# Side-chain swaps in a minibinder against a MarR family regulator

A single loop asparagine stands out in an otherwise helical binding site on the target, a DNA-binding MarR family transcriptional regulator from Rhodospirillales. All structures and outcomes described here were computed by structure prediction, and none was measured.

Target sequence: MSKSPPSLASAQAIAEVMMHIGHIADSMGYTQGLKPSQWTALRYFARANDSQRTVSAFADFHATTRGAASQMVEVLVTKELLTRVPVPEDRRVVQLHPTEKALALLEYDPLKDFAAVIAALPGPEQFQLADLLSRVLKGLLSQRA

Starting minibinder, 63 residues: MKVKLKAGMTIDEIIEEAKKEAKKAKSKEEIEELKKQIEESEEVDFTGDDMMFLDAAFYMLLN

In the starting model, the binder's third helix lay against target F61 and the helical stretch from Q126 to L141, while the binder loop before it met target N49, S51 and Q52. Each variant was made from the best design so far and compared with it, and swaps were carried forward only where stated.

## 1. Y59T

Binder Y59, in helix 3, hydrogen-bonded to target Q126 and rested against Q126 and A130. Swapping it for threonine left predicted binding essentially unchanged. T59 touched target F127 and A130, and binder N63 replaced M60 against F127, while binder D45 lost its hold on target Q52. The tyrosine's ring and hydrogen bond appeared dispensable.

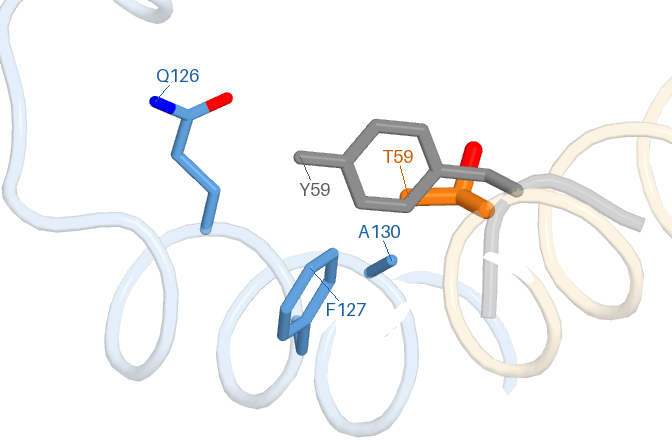
Y59T beside target Q126, F127 and A130, with the old side chain in gray, the new one in orange and target residues in blue. Each close-up shows one of several predicted models, with close polar atoms joined by dashes; the discussion ignores those that don't recur across predictions.

## 2. F46V

Valine replaced F46, a binder loop residue that lay against target N49. Predicted binding was reduced, and the binder could not be placed reliably. A short side chain that branches next to the backbone may have suited this loop poorly.

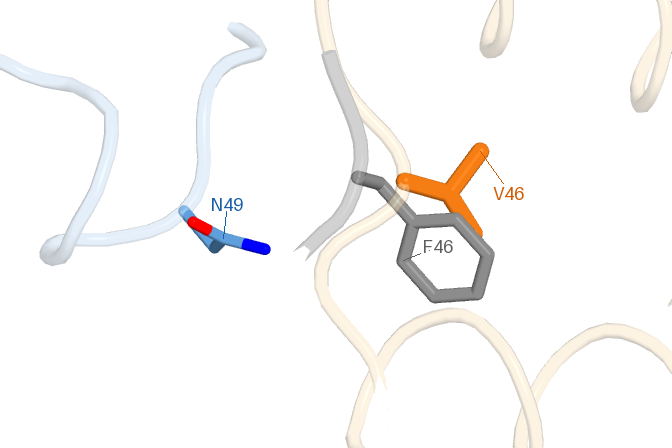
F46V beside target N49.

## 3. E39L

In helix 2, binder E39 formed a salt bridge with target R47. With leucine in its place, the modelled interface fared about the same. L39 only grazed target N49. The bridge seemed expendable, perhaps because binder D55 also paired with R47.

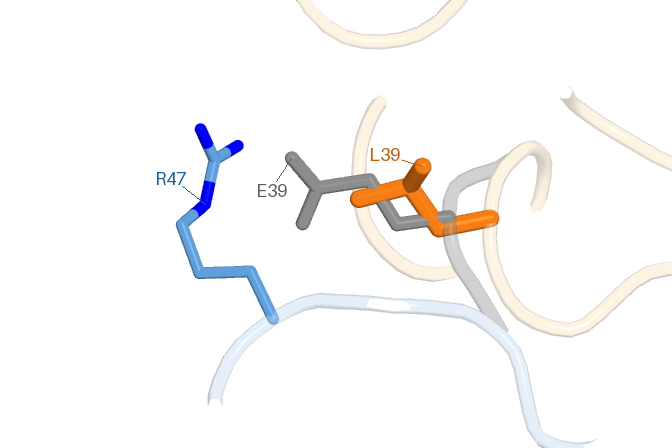
E39L with target R47.

## 4. D49K

This swap reversed the charge of binder D49, which sat in helix 3 against target L141. The modelled interface deteriorated, leaving no dependable binding geometry. Target R144 lay nearby, so repulsion between positive charges was a plausible cause.

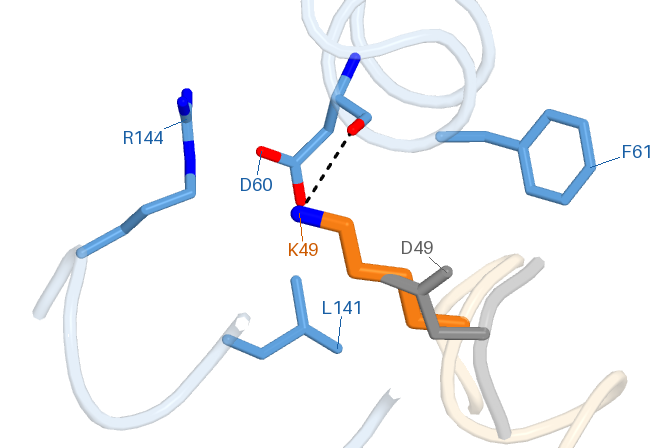
D49K with target D60, F61, L141 and R144.

## 5. M52Y

Binder M52, in helix 3, contacted the hydrophobic target residues F61 and L137. Tyrosine made no appreciable difference to predicted binding. Y52 kept both partners, which suggested that the patch could accommodate a ring as well as a flexible chain. Elsewhere, binder F46 gained a backbone hydrogen bond to target N49 and binder Y59 reached target F127, while binder D45 no longer packed against target Q52.

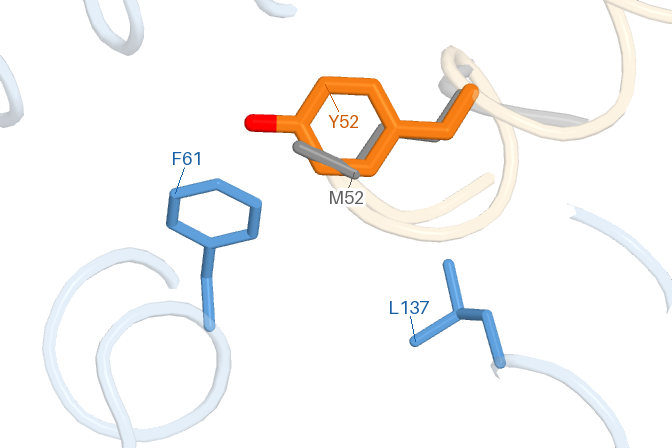
M52Y with target F61 and L137.

## 6. E39P

Binder E39, the salt-bridge partner of target R47, was next exchanged for proline. Predicted binding held steady. P39 made only glancing contact with target N49, and binder K35 no longer sat near the like-charged R47. Relief of that repulsion may have offset a cost of proline, although the leucine variant had already suggested an undemanding position.

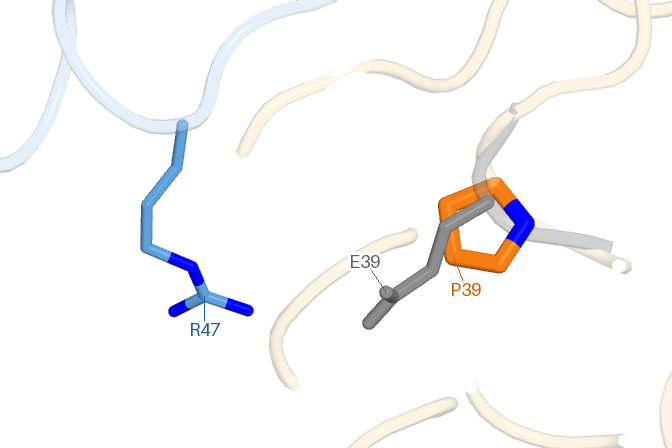
E39P with target R47.

## 7. M52R

Arginine took the place of binder M52 against target F61 and L137. Predicted binding fell, and the model gave no trustworthy arrangement of the two chains. Since tyrosine had been tolerated, the likelier problem was placing a charge on a hydrophobic patch, rather than size.

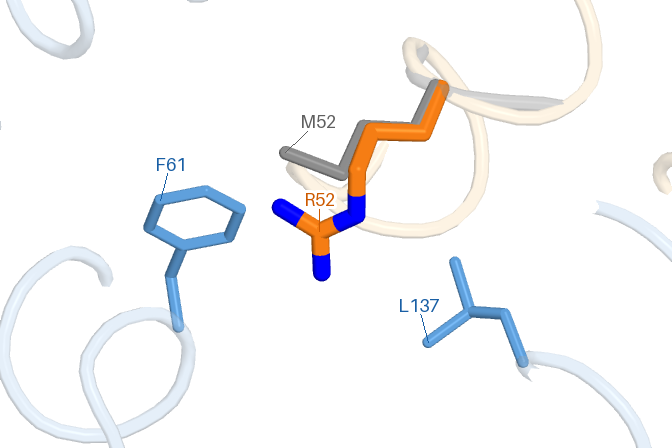
M52R laid onto the earlier design's pose, with target F61 and L137.

## 8. F46E and D49S

Two binder residues changed together: F46, against target N49, became glutamate, and D49, against target L141, became serine. The modelled interface worsened, and the binder's position became uncertain. Glutamate may have been unwelcome near target D50, or serine may have removed a useful charge near target R144, but the effects could not be separated.

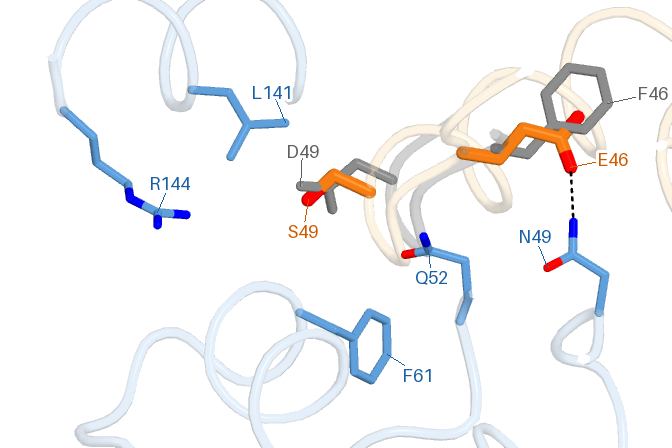
F46E and D49S with target N49, Q52, F61, L141 and R144.

## 9. F46K

Lysine replaced binder F46, whose ring leaned on target N49. Predicted binding improved, and the swap was carried forward. K46 hydrogen-bonded to N49 through both backbone and side chain. Other binder loop residues joined in: S41 made a backbone hydrogen bond to N49, and E42 both bonded to it and packed against it. An asparagine amide can donate and accept hydrogen bonds, so this polar network probably served it better than a phenyl ring had.

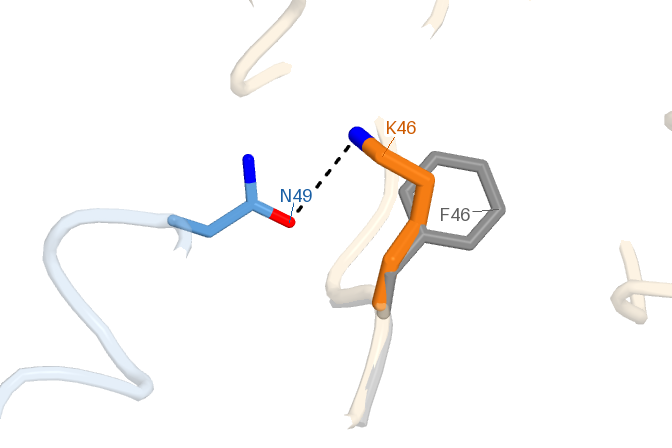
F46K beside target N49.

## 10. M52I

In the design now carrying K46, isoleucine replaced binder M52 at target F61 and L137. The modelled interface was neither better nor worse to any clear degree. I52 retained F61 but lost L137, suggesting that an uncharged side chain covering F61 was sufficient.

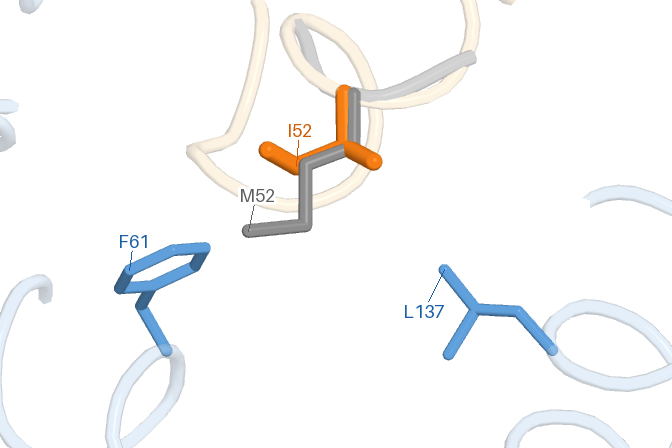
M52I with target F61 and L137.

## 11. A56L

Binder A56, in helix 3, scarcely reached target A130 and S134. Changing it to leucine improved predicted binding, and this variant became the best design so far. L56 packed against target A130, L133 and S134, and binder M60 gained contact with A130. The larger hydrophobic side chain probably filled space that alanine had left between the helices.

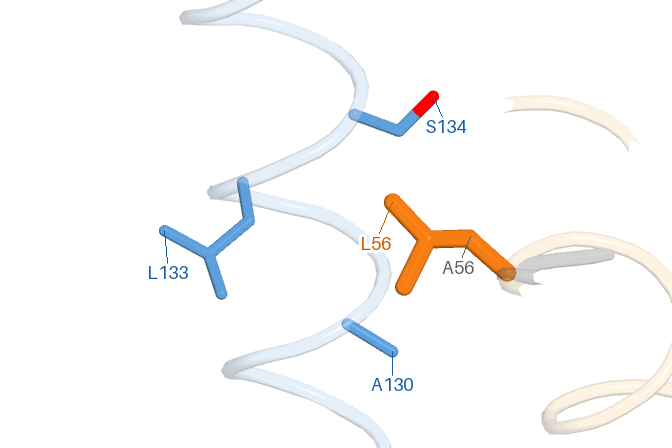
A56L with target A130, L133 and S134.

## 12. D45L

Binder loop residue D45 hydrogen-bonded to target S51 and Q52 and also lay against Q52. Leucine at this position reduced predicted binding. L45 found no consistent partner, and binder K46 lost its backbone bond to target N49. Binder E42 left target D50 and bonded to S51. Aspartate had apparently anchored the loop through hydrogen bonds that a hydrocarbon side chain could not supply.

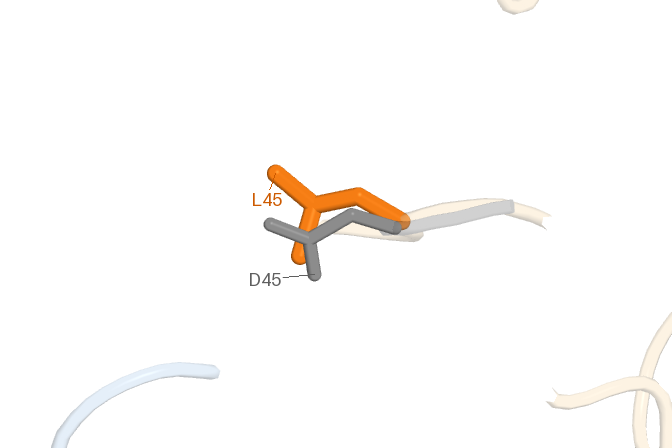
D45L, with the old binder laid onto the new pose and no target residue near enough to draw.

## 13. D49L and Y59L

Leucine was introduced at two positions of binder helix 3. D49 had touched target L141 and by now formed a salt bridge with R144, while Y59 had bonded to target Q126 and contacted A130. The modelled interface deteriorated. L49 met target F61 and L141 without the bridge, and L59 lay on target F127. Binder N63 again replaced M60 at F127, and binder L56 lost target L133. Loss of the negative charge would fit the other variants at position 49, although neither leucine was tested alone.

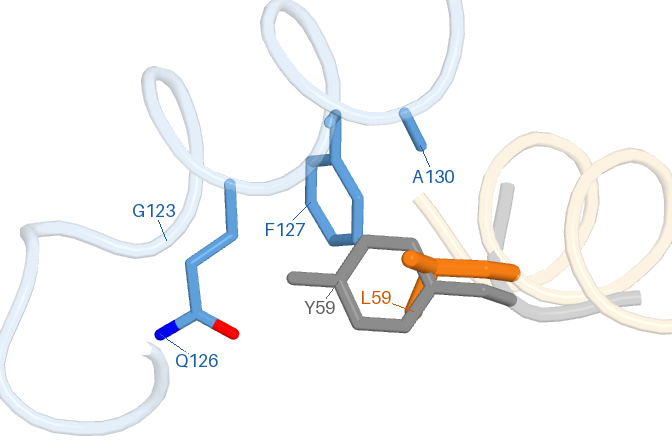
Y59L with target G123, Q126, F127 and A130.

## 14. F53E and M60Q

Two hydrophobic residues of binder helix 3 became polar. F53 had packed against target S134, L137, K138 and L141, and M60 against target F127, A130 and D131. Predicted binding dropped sharply, and no reliable complex emerged. Stripping hydrophobic surface from this face, and possibly burying a carboxylate, was the likely cause, though each swap's share was unknown.

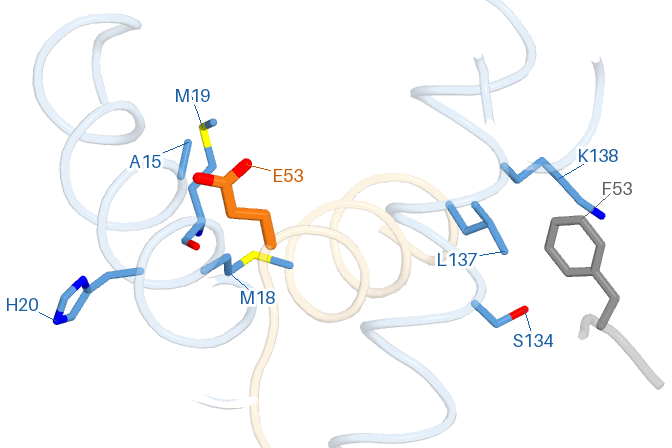
F53E laid onto the earlier design's pose, with target A15, M18, M19, H20, S134, L137 and K138.

## 15. T47N

Asparagine replaced binder T47, a loop residue that only brushed target Q52. The result was a large reduction in predicted binding. N47 made marginal contact with target F61, and binder S41 and E42 let go of target N49. New contacts formed between binder E42 and target S51, and between binder M51 and target F61. The threonine's own contacts did not explain so large an effect, but it may have held the loop in the shape needed to engage N49.

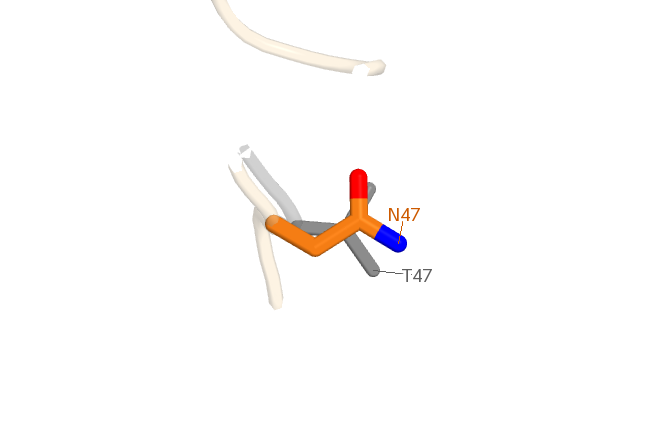
T47N, with the old binder laid onto the new pose and no target residue within drawing range.

## 16. F53L and Y59A

Two aromatic residues of binder helix 3 were made smaller. F53 had contacted target S134, L137, K138 and L141, while Y59 had bonded to target Q126 and rested on Q126 and A130. The modelled interface improved greatly, and both swaps were kept. L53 packed against L137 and K138, and A59 hardly reached A130. These sparser contacts did not account for the gain. Smaller side chains may have let the helix sit more comfortably, but neither swap could be credited alone.

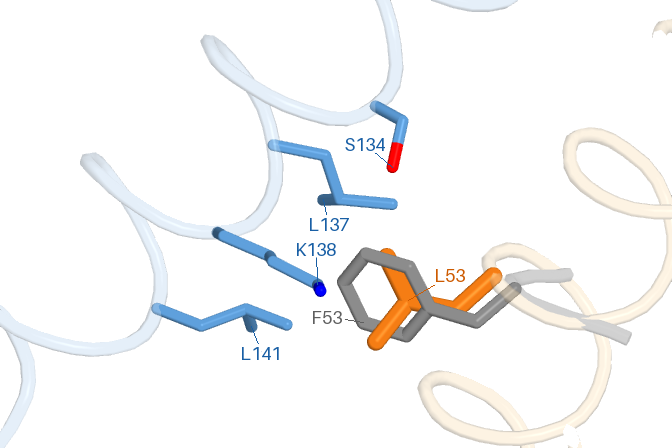
F53L with target S134, L137, K138 and L141.

## The final design

The best design overall was variant 16, which carried F46K, F53L, A56L and Y59A. Its predicted binding was far better than that of the starting design, and its interface was modelled with confidence.

Final sequence: MKVKLKAGMTIDEIIEEAKKEAKKAKSKEEIEELKKQIEESEEVDKTGDDMMLLDLAFAMLLN

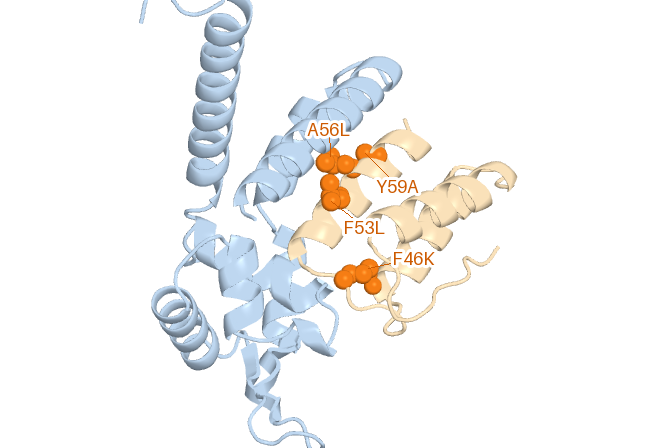
The whole final complex, with the target in pale blue, the binder in pale orange and side chains that differ from the start as orange spheres.

## What this target wants from a binder

The predictions favored a helix with a hydrophobic face of moderate bulk. In the final model, binder L56 lay against target A130, L133 and S134, binder L53 against target L137 and K138, and binder M60 against target F127, A130 and D131. Binder position 52 accepted methionine, isoleucine or tyrosine over target F61. Position 59 needed no ring, and alanine there did best in combination with L53.

Beside that helix, the predictions favored a polar loop, with binder S41, E42 and K46 hydrogen-bonding to target N49, binder D45 holding target S51 and Q52, and binder T47 retained, probably for loop shape. Aspartate was preferred at binder position 49, next to target R144. Binder E39 was replaceable, while the salt bridges from binder D12 and D55 to target K138 and R47, respectively, went untested.

The predictions argued against positive charge at binder positions 49 and 52, valine at 46, leucine at 45 and asparagine at 47. They also disfavored the pairs F46E with D49S, D49L with Y59L, and especially F53E with M60Q, which made the hydrophobic face polar.